Q: The target is a DUF192 domain-containing protein from Candidatus Levybacteria.

Target sequence: MYNEIMIKNISKNTIISMDFNLLKDFWNKSKGLINSNIPKTIVFYTRFGIHTFGMKYPIDVIVADKKFKVIAISESLKPNRIFLWKKKGNLVIELEKDVILKTQTEINDFLELNL

Starting minibinder: QLSLEELFRKLRQARAEFGELMAQVEDVDEDDLAALQQRINDVIDRIVSLIRQIKAKADTPENREKILEILRSMYDDASGLNDDFVRDLLNMLN

Folding the sequences together gives this model.
């Protein structure tokens, strides 16, 4: 079991992702290192928002603070969108669509992951 | 029906509006954030629609480069995104 790279929602006792890639910066190009064999779950830090310009499919987004408390979510965020938040959350988790629904993840839930 | 010149004028206007709205993001009150986000997404929808109309009228290398210049300027306002992202957006709109 690869618990070190797993993302759990401990408030709901569900598994959000079995693995993830940690990126240094969402605004930097993370191309070649995210190939066909790279997990679809992406984790990174940003300070106020994300965009989905040029994406080909919708994604789920979870934003958490430094204590891994969920402060914002976006279910099935479409391509060519901006998603913004103002609360002091800067940990972003990008997921396949429907993961938020399947894991019952809500704002104020607590996550567990090793960064 | 809008002429190609009018379509590019509107695209430049939409790009300028995008930049003005993005400049507001850091200082916006939390109560106003959802409205600002919706306005930005409406501008993005308008940009996408204009690009499709331009491509339908005349998809030439010169027009593609004009569109890329405008989109590069738009995404520089949004934190310095590189040219690969802009190119991918245009390819998706084909």
């Amino acid at each position: 079991m690869y618990n070190e790279i797993m993302i759990k929602n401990i408030s709901k006792n569900t598994i959000i992702s079995m693995d993830f890639n940690l990126l240094k910066d969402f605004w930097n190009k993370s191309k070649g290192l995210i190939n066909s064999n790279i997990p679809k779950t992406i984790v990174f830090y940003t300070r106020f928002g994300i965009h989905t310009f040029g994406m080909k499919y919708p994604i789920d987004v979870i934003v958490a603070d430094k204590k891994f408390k969920v402060i914002a979510i976006s279910e099935s965020l479409k391509p060519n969108r901006i998603f913004l938040w103002k609360k002091k959350g800067n940990l972003v988790i990008e997921l396949e669509k429907d993961v938020i629904l399947k894991t019952q993840t809500e704002i104020n839930d607590f996550l567990e992951l090793n960064l | 029906q809008l002429s190609l010149e009018e379509l590019f004028r509107k695209l430049r206007q939409a790009r300028a509006e995008f930049g003005e709205l993005m400049a507001q993001v850091e200082d916006v009150d939390e109560d106003d954030l959802a409205a600002l986000q919706q306005r930005i997404n409406d501008v993005i929808d308008r940009i996408v629609s204009l690009i499709r109309q331009i491509k339908a009228k005349a998809d030439t290398p010169e027009n593609r480069e004009k569109i890329l210049e405008i989109l590069r300027s738009m995404y520089d306002d949004a934190s310095g995104l590189n040219d690969d992202f802009v190119r991918d957006l245009l390819n998706m709109l084909n």

Every structure and every effect on binding here is predicted by computation rather than measured.

The first round changes the binder's valine 48 to glycine, in helix 2, and asparagine 82 to glutamate, in a loop. What happens?

A: Predicted affinity is lower, so the starting design remains the baseline. Val48 only grazes the target's Asn80, and neither new residue keeps a steady contact. Glycine may destabilize the helix, but the two replacements cannot be judged separately.

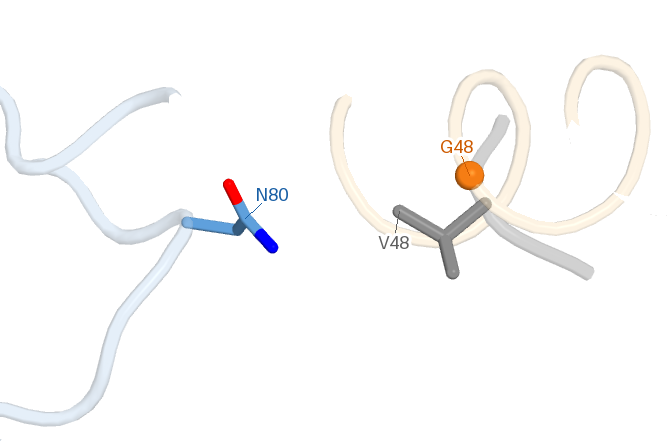
Valine 48 to glycine near target Asn80, with the old side chain gray, the new residue orange and the target's residues blue. The close-ups each come from a single predicted structure, whose polar contacts are dashed; the text counts only contacts that most of the models share.

Q: What about glutamate 26 to glutamine, in helix 1, with isoleucine 40 to glutamine, in helix 2?

A: The modelled interface deteriorates sharply. Gln26 keeps a backbone hydrogen bond with the target's Lys86 but, being neutral, loses the salt bridge to its Arg47. Gln40 still meets target Ile82, now setting a polar amide against a hydrophobic side chain. Either change could be costly.

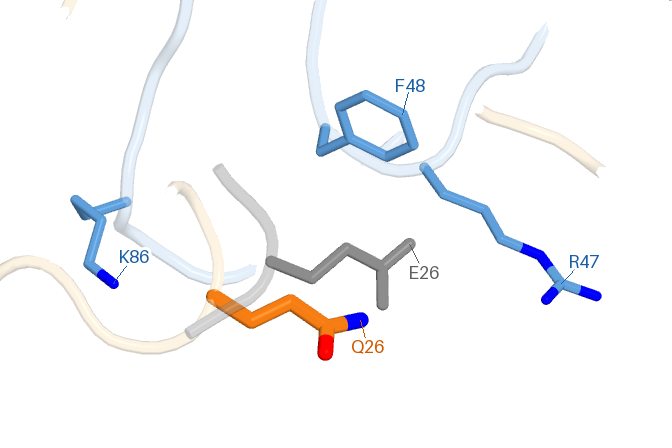
Glutamate 26 to glutamine, with target Arg47, Phe48 and Lys86.

Q: And glutamine 37 to leucine, in helix 2, with methionine 74 to tryptophan, in helix 3?

A: This pair is inferior by the score. Leu37 still rests on target Leu84 but cannot hydrogen-bond to its backbone as glutamine does. Trp74 reaches target Phe53, while the binder shifts and its Phe18 loses that ring. The losses may outweigh the new packing.

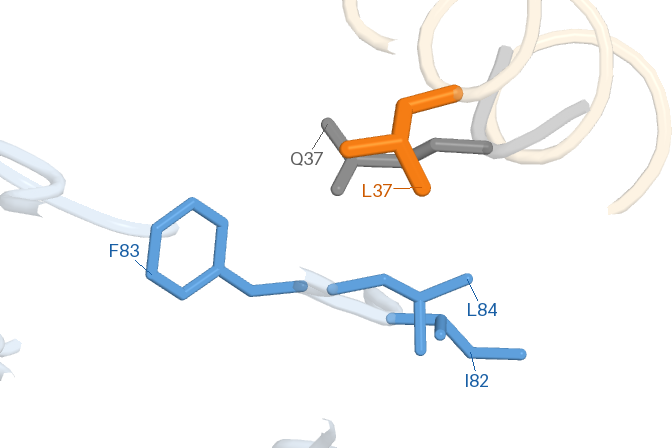
Glutamine 37 to leucine, with target Ile82, Phe83 and Leu84.

Q: How does leucine 33 to tryptophan, in helix 2, fare?

A: It is predicted to bind far more weakly. Both side chains lie against the target's Leu84, Trp85 and Lys86, but the pose moves, and the binder's Phe18, Val25 and Glu26 each lose a contact. The bulky ring probably displaces helix 1.

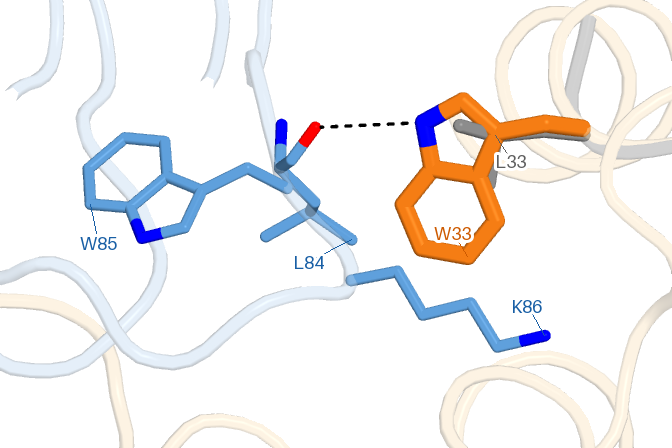
Leucine 33 to tryptophan by target Leu84, Trp85 and Lys86, with the old binder overlaid on the new pose.

Q: What does methionine 22 to arginine do in helix 1?

A: Predicted binding is reduced. Met22 has no stable partner, and arginine merely brushes target Trp27, so the added charge seems to earn little. The binder's Phe18 also leaves target Phe53.

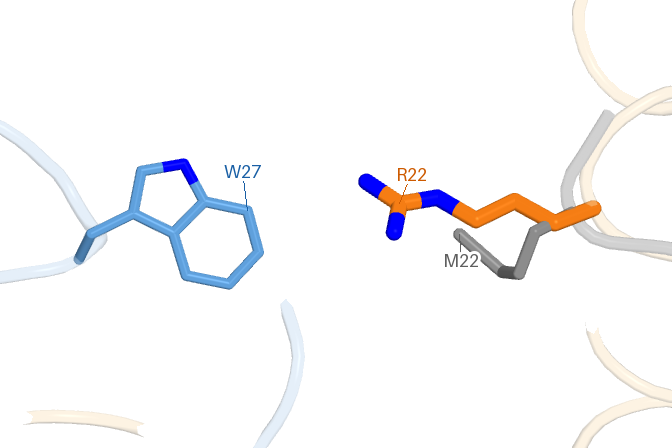
Methionine 22 to arginine, with target Trp27.

Q: This round pairs isoleucine 44 to threonine, in helix 2, with tyrosine 75 to arginine, in helix 3. The result?

A: Predicted affinity is lower. Ile44 nestles among the target's Phe53, Asn80, Arg81 and Ile82, whereas the smaller, polar threonine retains only Phe53. Position 75 has no lasting contact either way, so suspicion falls on Thr44.

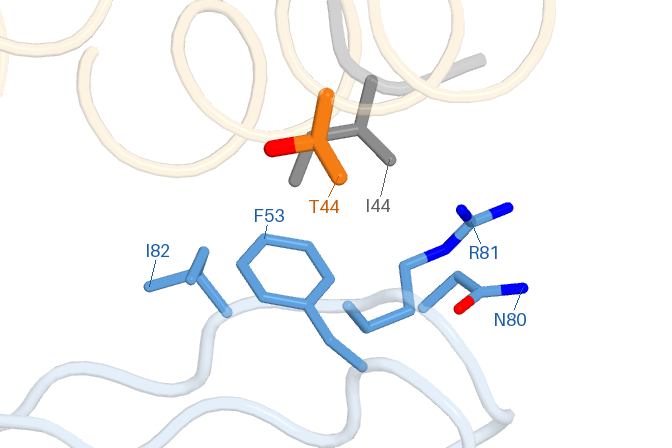
Isoleucine 44 to threonine, with target Phe53, Asn80, Arg81 and Ile82.

Q: What about phenylalanine 85 to tyrosine, in the loop after helix 3?

A: Predicted binding is essentially unchanged, and the baseline stays. Phe85 touches target Phe53, while tyrosine, with its extra hydroxyl, finds no steady partner. That particular ring contact appears dispensable.

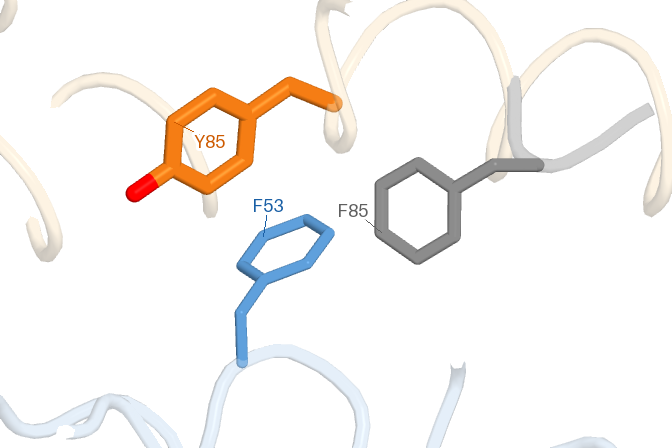
Phenylalanine 85 to tyrosine near target Phe53, with the old binder overlaid on the new pose.

Q: And isoleucine 40 to tyrosine?

A: The modelled interface deteriorates badly. Tyrosine still meets target Ile82, but the binder moves, breaking its Phe18 contact with target Phe53 and its Glu26 backbone hydrogen bond with target Lys86. Together with the earlier glutamine variant, this suggests that position 40 suits a compact hydrophobic residue.

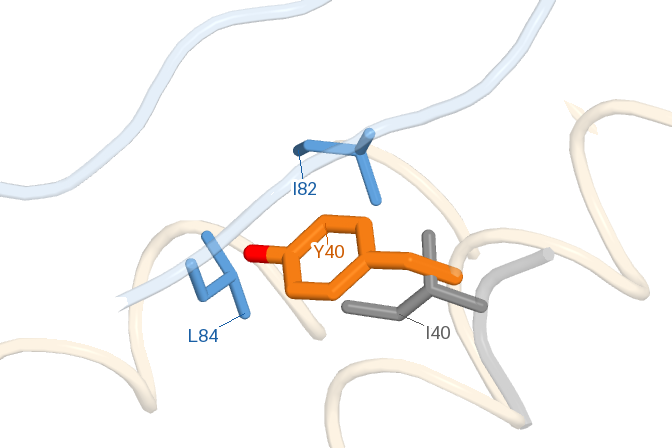
Isoleucine 40 to tyrosine, with target Ile82 and Leu84.

Q: What comes of phenylalanine 18 to leucine, in helix 1, with phenylalanine 85 to tryptophan?

A: The design is predicted to bind more weakly. Both phenylalanines contact target Phe53, and in the shifted pose neither successor holds on to the target. Since Tyr85 gives up that contact harmlessly, losing Phe18 may matter more, though tryptophan's bulk could also contribute.

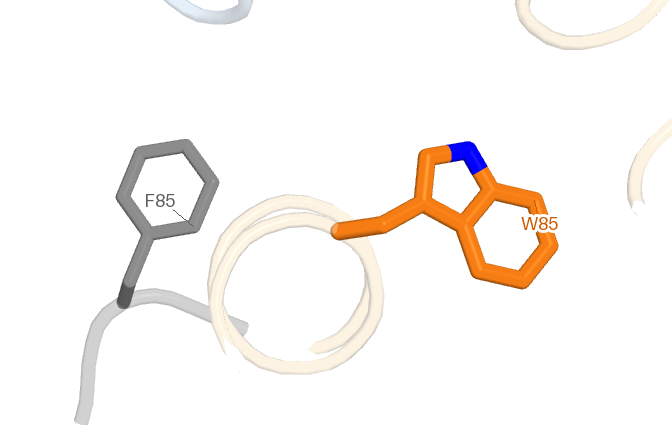
Phenylalanine 85 to tryptophan, with the old binder overlaid on the new pose.

Q: What does isoleucine 44 to threonine do alone?

A: It is inferior to the baseline by the score. Threonine again loses the target's Asn80, Arg81 and Ile82, and a new hydrogen bond from binder Asp88 to target His51 apparently fails to compensate. Isoleucine's larger nonpolar surface probably fills this site better.

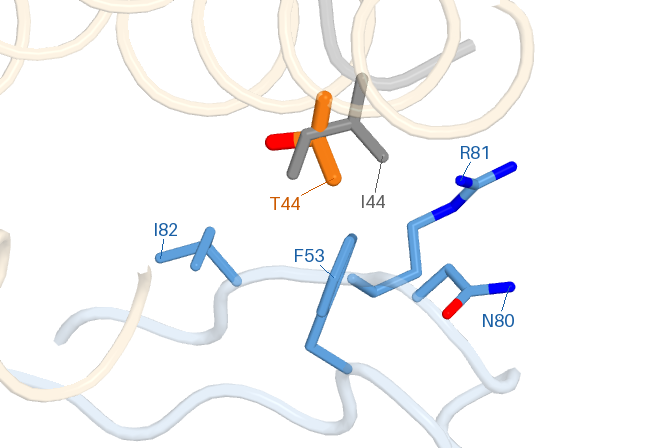
Isoleucine 44 to threonine, beside target Phe53, Asn80, Arg81 and Ile82.

Q: How about leucine 33 to isoleucine with glutamine 37 to isoleucine?

A: Predicted affinity is much lower. The binder cannot be placed reliably, so its new contacts are unknown. Isoleucine cannot supply Gln37's hydrogen bond to the target's Leu84 backbone, and two side chains branching close to the backbone may fit helix 2 poorly.

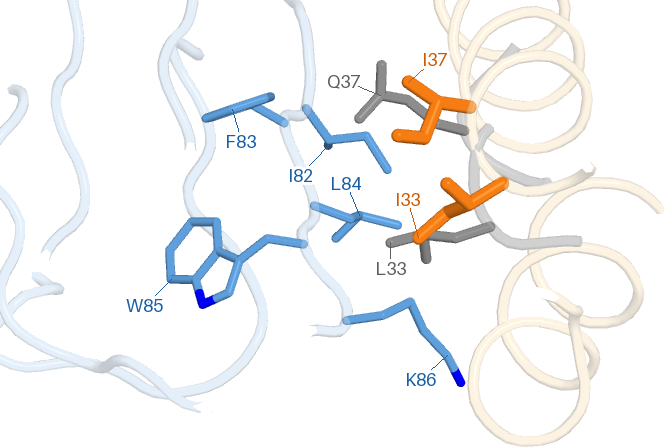
Leucine 33 to isoleucine and glutamine 37 to isoleucine, with target Ile82 through Lys86.

Q: And leucine 33 to aspartate, with alanine 78 to serine in helix 3?

A: Predicted binding is greatly reduced, and the pose is again too uncertain to read. In the baseline, Ala78 has no steady partner, while Leu33 covers target Leu84, Trp85 and Lys86. A short, charged side chain on that largely nonpolar patch is the likelier cause.

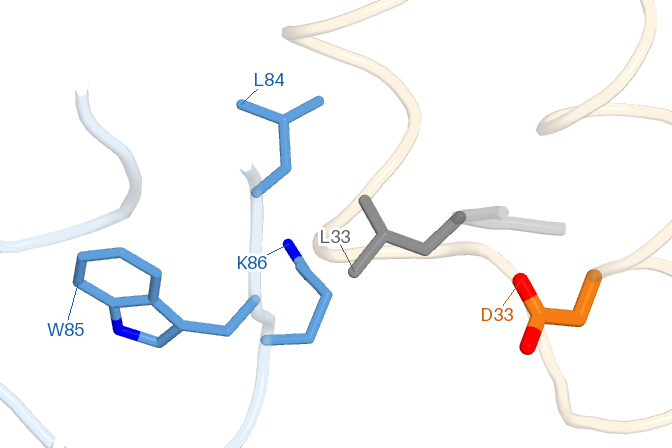
Leucine 33 to aspartate by target Leu84, Trp85 and Lys86, with the variant overlaid on the earlier pose.

Q: What follows from glycine 80 to lysine, in helix 3, with phenylalanine 85 to methionine?

A: The modelled interface improves, and both replacements enter the baseline. Lys80 skims target Arg47, where glycine has no steady contact, and the flexible Met85 trades target Phe53 for Leu23 and Phe44. As the pose shifts, binder Tyr75 and Ala78 reach target His51, and binder Glu26 meets target Phe48. The wider footprint may explain the gain, which neither replacement can claim alone.

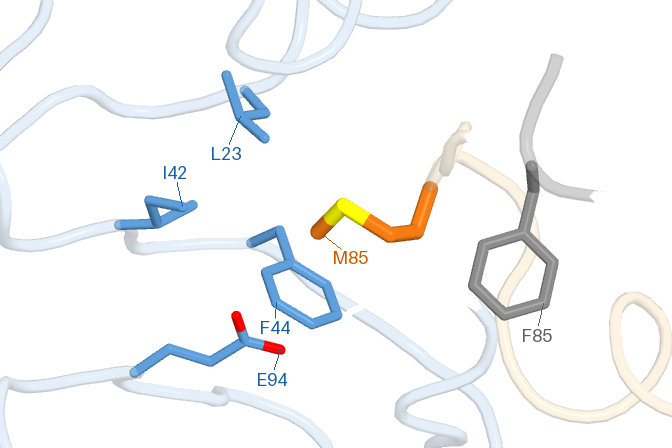
Phenylalanine 85 to methionine by target Leu23, Ile42, Phe44 and Glu94, with the old binder overlaid on the new pose.

Q: What about aspartate 84 to serine with arginine 87 to phenylalanine, both in the loop holding Met85?

A: Predicted affinity is about the same, so the pair is not kept. Ser84 gives up a salt bridge to target Lys29 and just grazes Leu23. Phe87 lies against target His51 and Phe53 but forfeits arginine's salt bridge to Glu94 and hydrogen bond to the His51 backbone. Gains and losses may cancel.

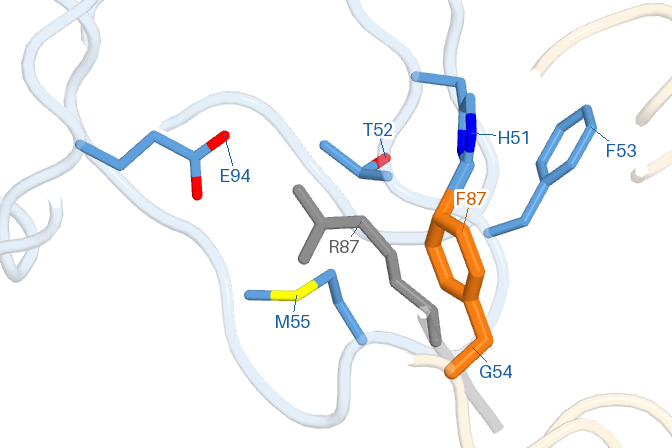
Arginine 87 to phenylalanine, with target His51 through Met55 and Glu94.

Q: And aspartate 84 to serine by itself?

A: It is predicted to bind more tightly and becomes the baseline. The salt bridge to target Lys29 gives way to light contact with Leu23, Phe44 and Tyr45. Binder Leu81 gains a backbone-to-backbone hydrogen bond with target Phe48, although binder Glu26 loses its bond with target Lys86. A small, neutral residue may let the loop settle closer.

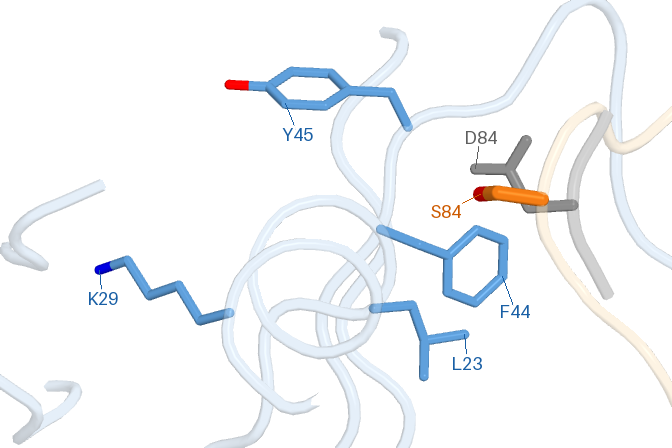
Aspartate 84 to serine, with target Leu23, Lys29, Phe44 and Tyr45.

Q: This round combines aspartate 77 to glutamate, in helix 3, with arginine 87 to phenylalanine. How does it compare?

A: It is inferior by the score. Neither position steadily touches the target in this baseline or the variant, so their own contacts offer no explanation. The effect may be indirect: the pose shifts, binder Tyr75 and Ala78 lose target His51, and Ala78 also loses target Phe53.

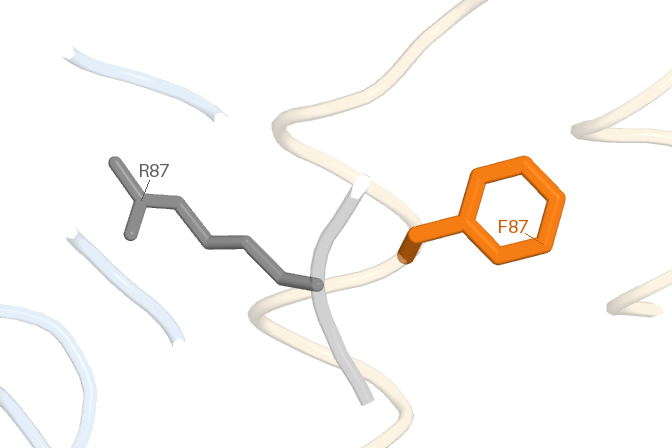
Arginine 87 to phenylalanine, with the old binder overlaid on the new pose.

Q: What about asparagine 41 to aspartate, in helix 2?

A: Predicted binding is reduced. Both residues lean on target Arg81 and hydrogen-bond to the backbone of target Ile82, so the contacts leave the drop unexplained. A negative charge beside an arginine is no guarantee of a gain.

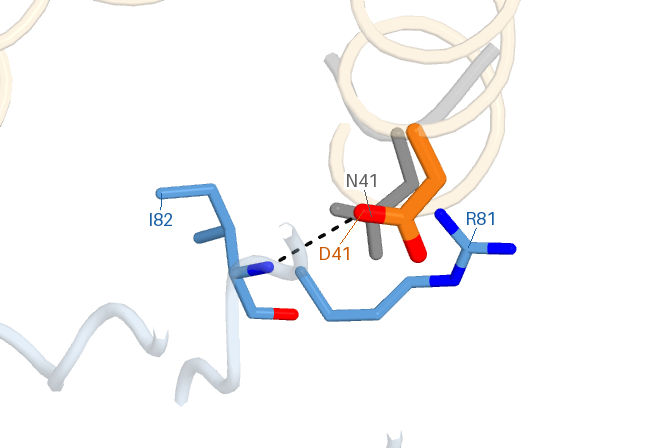
Asparagine 41 to aspartate, with target Arg81 and Ile82.

Q: Which design is best overall?

A: The one carrying glycine 80 to lysine, aspartate 84 to serine and phenylalanine 85 to methionine. It is far superior to the start by the score, and its interface is confidently predicted.

Final sequence: QLSLEELFRKLRQARAEFGELMAQVEDVDEDDLAALQQRINDVIDRIVSLIRQIKAKADTPENREKILEILRSMYDDASKLNDSMVRDLLNMLN

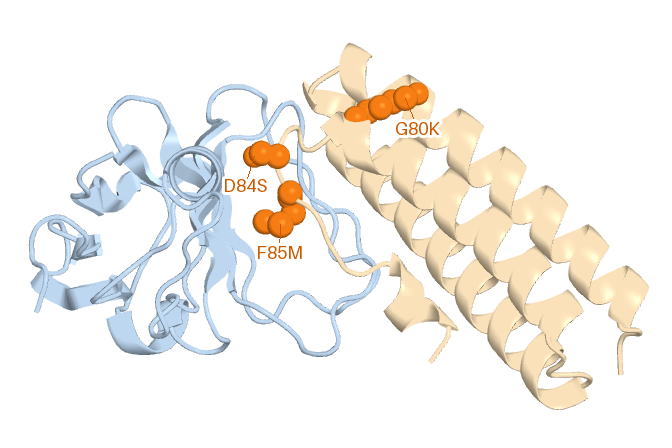
The final complex, with the target pale blue, the binder pale orange and side chains that differ from the start as orange spheres.

Q: What does this target want from a binder?

A: The predictions favor medium-sized aliphatic side chains along helix 2: Leu33 on the target's Leu84 to Lys86, Ile40 on its Ile82, and Ile44 by its Phe53. The binder's Gln37 and Asn41 offer neutral amides to the target's backbone, while its Glu26 and Asp45 form salt bridges with target Arg47 and Arg81. Binder Phe18 adds an aromatic contact with target Phe53.

The predicted gains come around the end of helix 3, with a small, neutral residue at 84 and the pairing of Lys80 with Met85. In that arrangement, Met85 rests on target Phe44, and binder Leu81 makes backbone hydrogen bonds with target Thr46 to Phe48.

The predictions argue against bulky rings at binder positions 33 and 40, threonine at 44, aspartate at 41 and arginine at 22. Less certainly, because these come in pairs, they also disfavor a charge at 33 and removing the acid at 26 or the amide at 37.